The binder covers a patch on a bacterial DUF1643 domain-containing protein that is made of strands near the start of the chain, the loops next to them, and a spot on a helix from much later in the sequence.

The target sequence is: MDMALSIKNNILRKAKFSIDKKHRYELSRHWDLSKSDILFIMLNPSIANEDIDDPTIKRLISFTREFKHGGFFVANLFTYITPYSKTLDTSIGLTKLNLKTIKNLVNKVDEVIYAWGNSIKEPQELKNLVKNPKCFGKNLNGTPKHPLYLSSNSKLIKFR

The starting design, a 63-residue minibinder, is: MDAEIAELIRQVFRFRDREGARKPAALAEMTDLLLRISYANDKGDDRAVREASEQLRRVLREN

This is the structural model for those sequences.
């Protein structure tokens, strides 16, 4: 994996990519390394990298500051970079490398938050790794809500 | 962003992963120095970037 690093606007910024840059395994934003961290598990990466915040990452920054953490990591169920989630080939999602990345991040953080939206129920591989996941809420089909359109007053609940 | 600054960020994250819980004061000092580097870099203040980077390297060596 290739690691890219940046500092901008007093935020330490990191992204880890496949060598061919078609996959993003990890993204992080940190403003206080002395405080606790959280992990968001999302559906798939979009355009965000070490320099660019997409609308979802901007929402995650805001929630993480409100929750009084010092930063967050993002991992994904699928690592292929696309802004169009409907074009995902779901057969290539939770690879050994992606699961290893998620496992390492779970061991680093105080909370794991599911936020991938309504398209996929919790995979068994993820259930094996995350014991006490939280979320912003559940959709009718039991999936975790995506953060993009949530109110700024949203709170975390237990996912299971 | 300079390769030197990127390497310093990498070293502080590595320190946090290995030593941060045992050395919270050192981690706090490294964090303050990284934020000083970020602030100076955003302003284009190359001298301040060099000075804070040199101090951060010293703190990393001493811990």

All the structures here are computed, and every effect on binding is a judgment from how a structure prediction model rates the interface, with nothing measured. Each trial edits the best design so far, which I call the current lead, and is compared with it. At the outset the model cannot place the binder on the target with any confidence.

Trial 1 changes L to Q at position 34, in the binder's second helix, and scores below the starting design. Neither version settles into a reliable pose, so there are no contacts to explain the difference. Glutamine is much more polar than leucine, and losing a hydrophobic side chain may be the cost, but that is a guess from chemistry alone. The starting design remains the current lead.

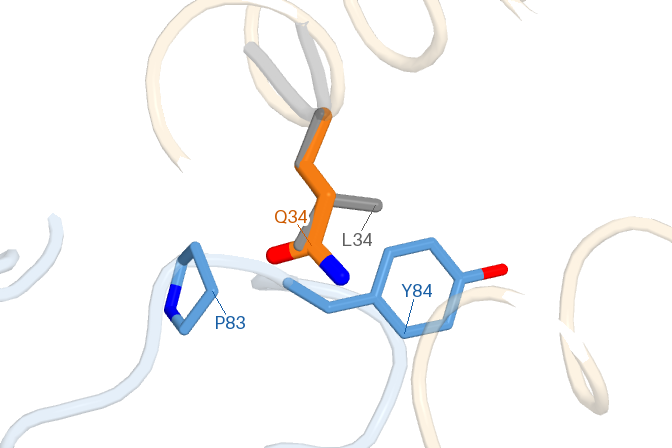
L to Q at position 34 near target P83 and Y84, with the old binder laid onto the new pose; the old side chain is gray, the new one orange and the target's residues blue. Dashes in these pictures mark polar contacts in a single prediction; the text counts only contacts that most of the models share.

Trial 2 tries V to L at position 12, in the first helix, and predicted affinity rises. The binder now has a credible pose, in which its L12 rests against target L33. Leucine is a carbon longer than valine, and the extra reach plausibly lets it meet this hydrophobic loop residue and help anchor the helix. The edit is carried forward.

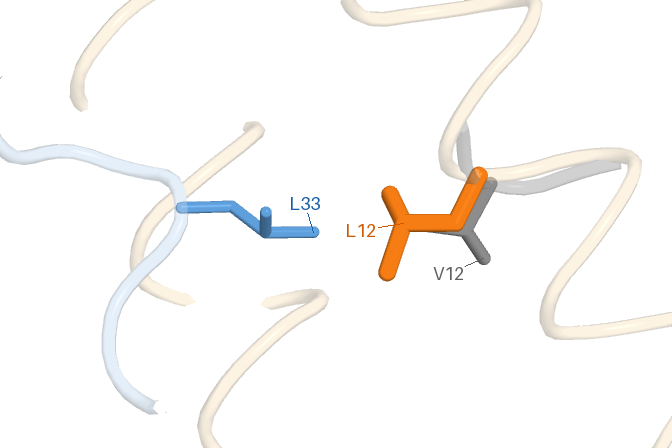
V to L at position 12, shown with target L33.

Trial 3 combines A to L at position 28 with S to L at position 38, both in the second helix. The pair is predicted to be severely damaging. In the current lead, binder A28 only grazes target S34, and binder S38 sits against target I7. With the two leucines in place, the model loses confidence in the pose. One or both sites may have too little room for a larger side chain, though this trial cannot say which. Neither edit is kept.

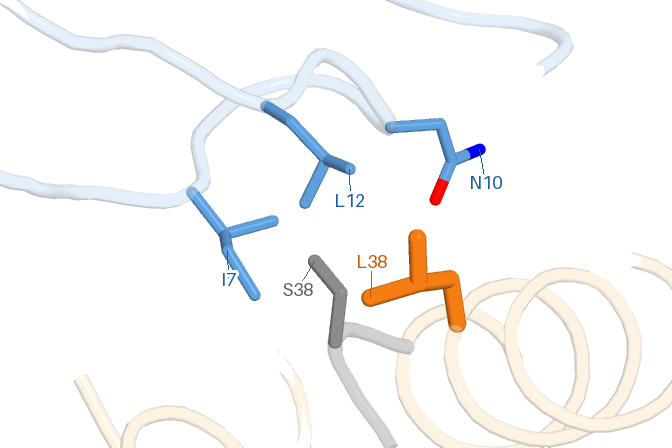
S to L at position 38, shown with target I7, N10 and L12.

Trial 4, D to L at position 17, scores below the current lead. The aspartate, on the binder's first helix, forms a salt bridge with target K108, the helical part of the site. Leucine has no charge to offer the lysine, and the variant has no dependable pose. The charge pair probably helps hold this end of the helix in place, and D17 stays.

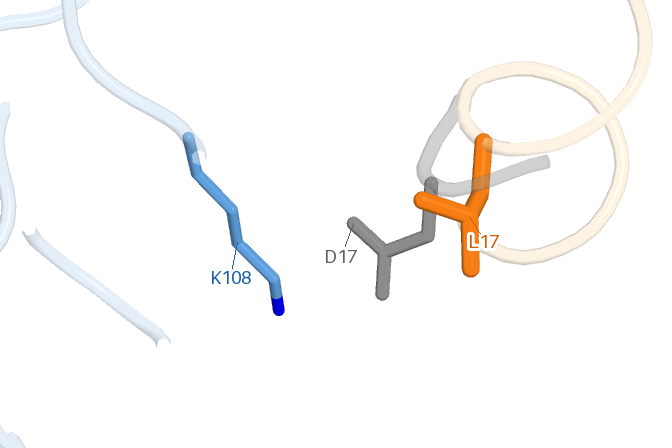
D to L at position 17, shown with target K108.

In trial 5 the edit is T to A at position 31, and predicted affinity falls. From the second helix, the threonine lies against target D32 and hydrogen-bonds to the backbone of target L33. Alanine is smaller and lacks the hydroxyl, and with it the placement becomes uncertain. My reading is that a short polar side chain suits this spot because it can satisfy the loop's backbone at close range. The threonine is retained.

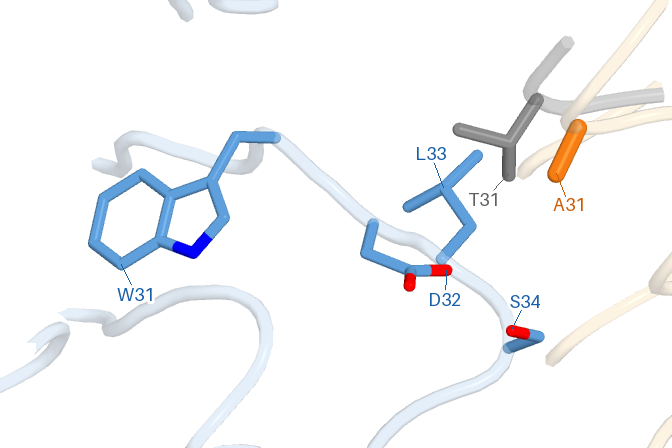
T to A at position 31, shown with target W31, D32, L33 and S34.

Trial 6 swaps R to M at position 16, in the first helix, and scores far below the current lead. On the target, the arginine hydrogen-bonds to H30 and to the backbone of L33 and K35, leans on L33, and makes a salt bridge with D37. Methionine can imitate its long hydrophobic stem, but has neither the charge nor the hydrogen-bond donors. No convincing pose survives, which suggests that this loop needs a polar, positive tip from the binder. The edit is dropped.

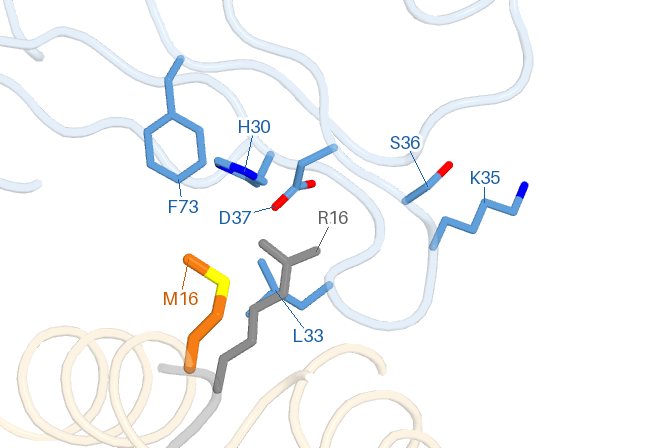
R to M at position 16, shown with target H30, L33, K35, S36, D37 and F73.

Trial 7 makes the change R to L at position 10, also in the first helix. It is predicted to be tolerated, scoring about level with the current lead. Both side chains lie against target M3 and L5. These are hydrophobic neighbors, so the arginine is probably contributing through its stem, a job leucine can do equally well. With nothing gained, R10 stays.

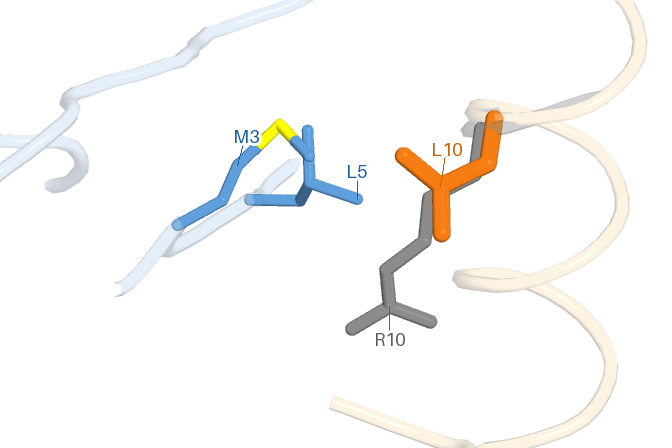
R to L at position 10, shown with target M3 and L5.

Trial 8 puts in R to K at position 16, which is predicted to be advantageous. Lysine keeps the hydrogen bonds to the backbone of target L33 and K35, the packing against L33 and the salt bridge with D37. It gives up only the hydrogen bond to target H30. The contacts do not explain the gain, although the compact amine may fit the loop more easily than arginine's broad tip. Taken with the methionine result, this points to a positively charged donor as the important feature. K16 joins the current lead.

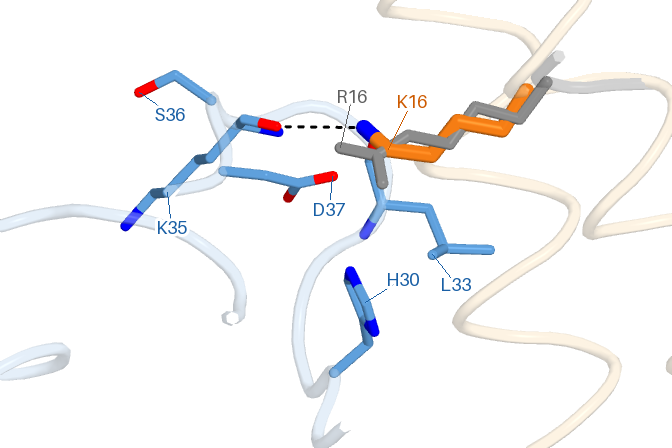
R to K at position 16, shown with target H30, L33, K35, S36 and D37.

Trial 9 pairs F to W at position 13 with L to K at position 34, and predicted affinity falls steeply. Before the edits, binder F13 on the first helix covers target L12, K14 and H30, while binder L34 on the second touches target I7 and L12. Afterward the model cannot dock the binder reliably. Tryptophan could be too large, or lysine could be putting a charge against hydrophobic strand residues. The second idea fits the earlier glutamine result at position 34, but the blame cannot be divided. Both edits are discarded.

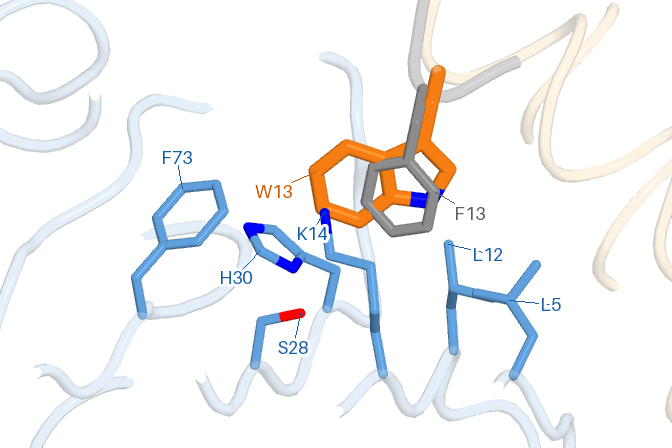
F to W at position 13, shown with target L5, L12, K14, S28, H30 and F73.

Trial 10 is L to Y at position 27, in the second helix, and it scores below the current lead. Tyrosine meets the same target residues as leucine, L33 and S34, so the visible changes are elsewhere. Binder F13 gains target L5 but leaves H30, binder K16 loses its hydrogen bond to the backbone of target K35, and binder L34 comes away from target L12. The larger ring seems to nudge the whole binder out of its better fit. L27 remains.

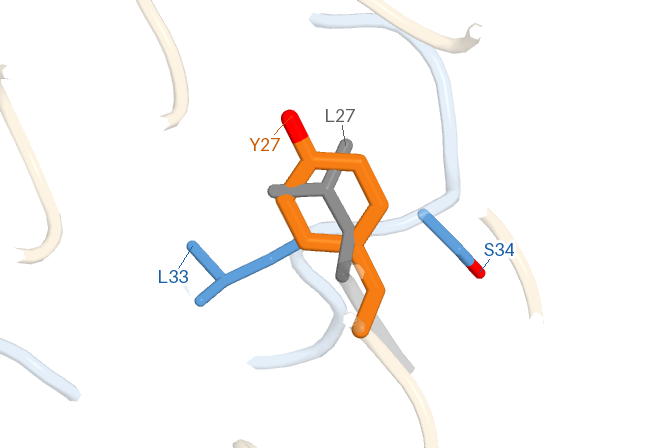
L to Y at position 27, shown with target L33 and S34.

With trial 11, I to Q at position 9, predicted affinity rises. The isoleucine, on the first helix, contacts target L5, I7 and L12. Glutamine holds on to L5 and I7, lets go of L12, and adds hydrogen bonds to the backbone of target S6 and R13. Elsewhere, binder F13 loses contact with target K14, and binder D17 no longer packs against target K108, though their salt bridge persists. The new hydrogen bonds likely outweigh these losses. A patch with hydrophobic side chains can still expose backbone groups, and an amide can pair with them where isoleucine cannot. Q9 is carried forward.

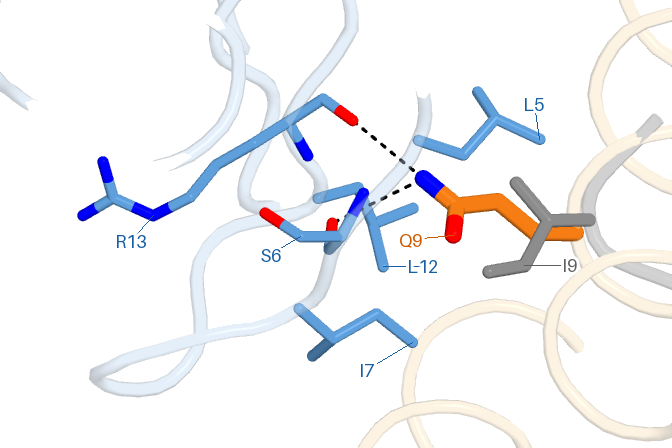
I to Q at position 9, shown with target L5, S6, I7, L12 and R13.

Trial 12 makes two edits in the second helix, D to Q at position 32 and L to F at position 35, and together they score above the current lead. Position 32 has no lasting contact with the target in either form. At position 35, leucine touches target N10 and L12, and phenylalanine keeps these while spreading onto I7, I11 and W31. That broader, largely hydrophobic contact is the likelier source of the gain. Still, neither edit is tried alone, and removing a charge at position 32 could matter indirectly. Both go into the current lead.

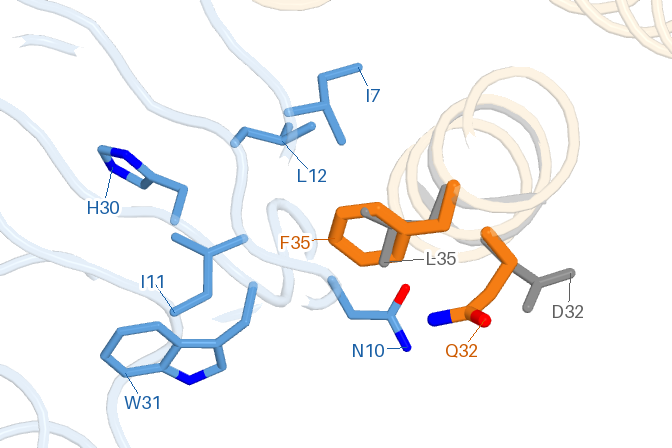
L to F at position 35 and D to Q at position 32, shown with target I7, N10, I11, L12, H30 and W31.

Trial 13 tests L to M at position 34, and the edit is predicted to be advantageous. Methionine sits on target I7 and L12, just as leucine does. Around it, binder F13 picks up target L5 and K14 and leaves H30, and binder K16 loses its salt bridge with target D37. These trades do not clearly account for the improvement. Perhaps a flexible, unbranched side chain lets the helices settle better while staying hydrophobic, which glutamine and lysine do not. M34 is kept.

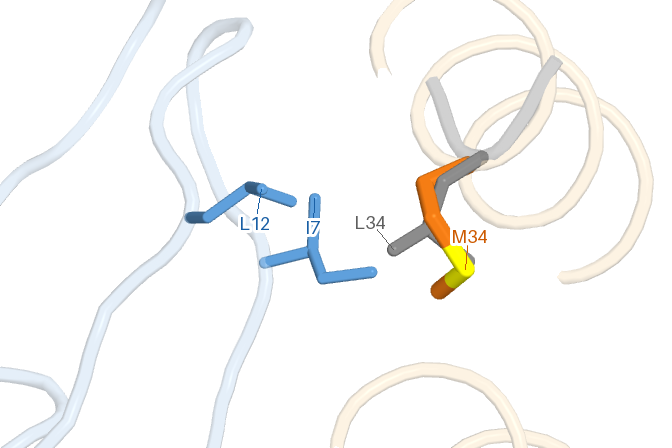
L to M at position 34, shown with target I7 and L12.

Trial 14 brings together A to L at position 6 and D to M at position 17, both in the first helix. Predicted affinity falls. Binder L6 makes fuller contact with target L5 than alanine does. Binder M17 lies against target F73 and K108 and makes a backbone hydrogen bond with K108, but the salt bridge there is gone. Meanwhile binder K16 regains its salt bridge with target D37, and binder M1 slips off target L5 and S6. The added packing may fail to repay the lost charge pair, or L6 may be displacing M1. The two effects cannot be separated, and neither edit is adopted.

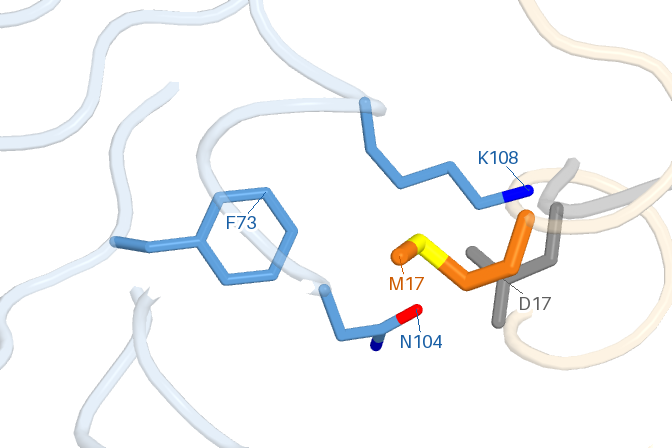
D to M at position 17, shown with target F73, N104 and K108.

Trial 15 applies D to L at position 17 to the current lead, which has changed since trial 4. It scores far below that lead. Once again the salt bridge with target K108 is removed and the pose becomes unreliable. The improvements made elsewhere apparently do not make the aspartate dispensable, so it stays.

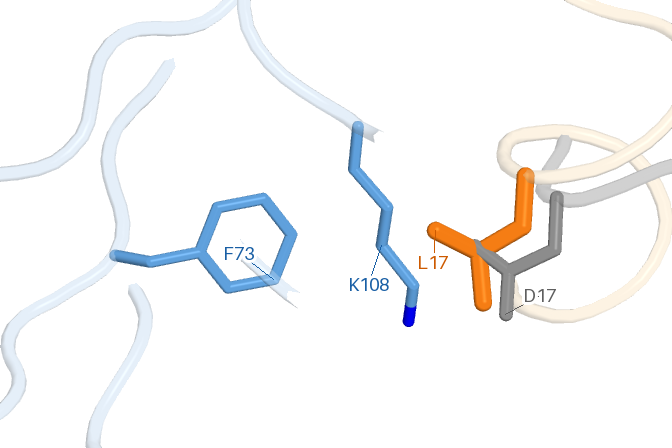
D to L at position 17, with the variant laid onto the earlier design's pose and target F73 and K108 drawn.

Trial 16 introduces L to W at position 27, which is predicted to be strongly damaging. Leucine fits against target L33 and S34, whereas the tryptophan variant cannot be placed with confidence. Alongside the tyrosine result, this suggests that the space beside the loop is too tight for large aromatic rings. The edit is left out.

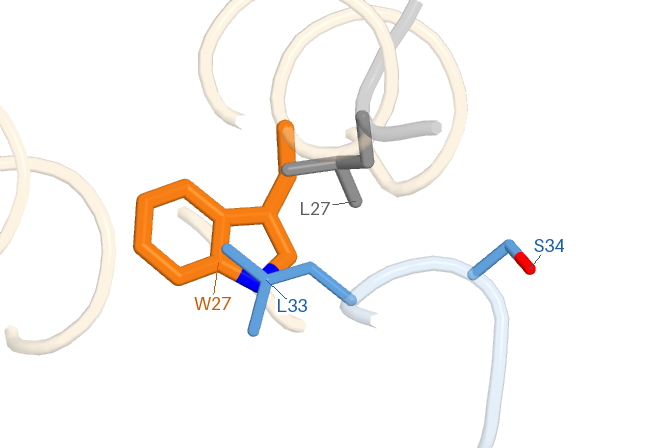
L to W at position 27, shown with target L33 and S34.

The best design overall is the one from trial 13. It scores far above the start and has a confidently predicted interface. It carries I to Q at position 9, V to L at position 12, R to K at position 16, D to Q at position 32, L to M at position 34 and L to F at position 35.

Its sequence is: MDAEIAELQRQLFRFKDREGARKPAALAEMTQLMFRISYANDKGDDRAVREASEQLRRVLREN

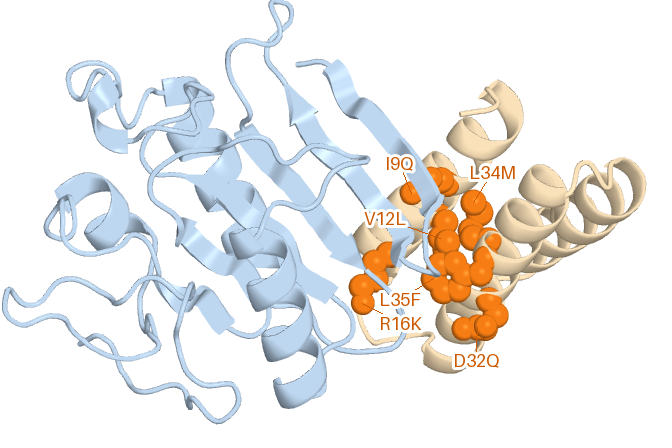
The whole final complex, with the target in pale blue, the binder in pale orange and the side chains that differ from the start as orange spheres.

On the target's strands, the predictions favor hydrophobic cover for L5, I7 and L12, supplied between them by binder F13, a flexible methionine at position 34 and, probably, an aromatic ring at position 35 that also reaches target W31. Binder M1 and S38 add contact with target I7, and position 10 accepts either arginine or leucine against target M3 and L5. Within this patch, glutamine at position 9 is preferred to isoleucine, apparently because it can bond to the target's backbone.

Around target L33, the predictions favor leucines at binder positions 12 and 27, together with donors for the loop's backbone: lysine at position 16 and threonine at position 31. Opposite target K108, they favor a negative charge at position 17.

They argue against hydrophobic replacements at positions 16 and 17, alanine at position 31, large aromatics at position 27 and polar or charged residues at position 34. Leucines at positions 6, 28 and 38 and tryptophan at position 13 are also suspect, though each appears only in a pair of edits that scores lower.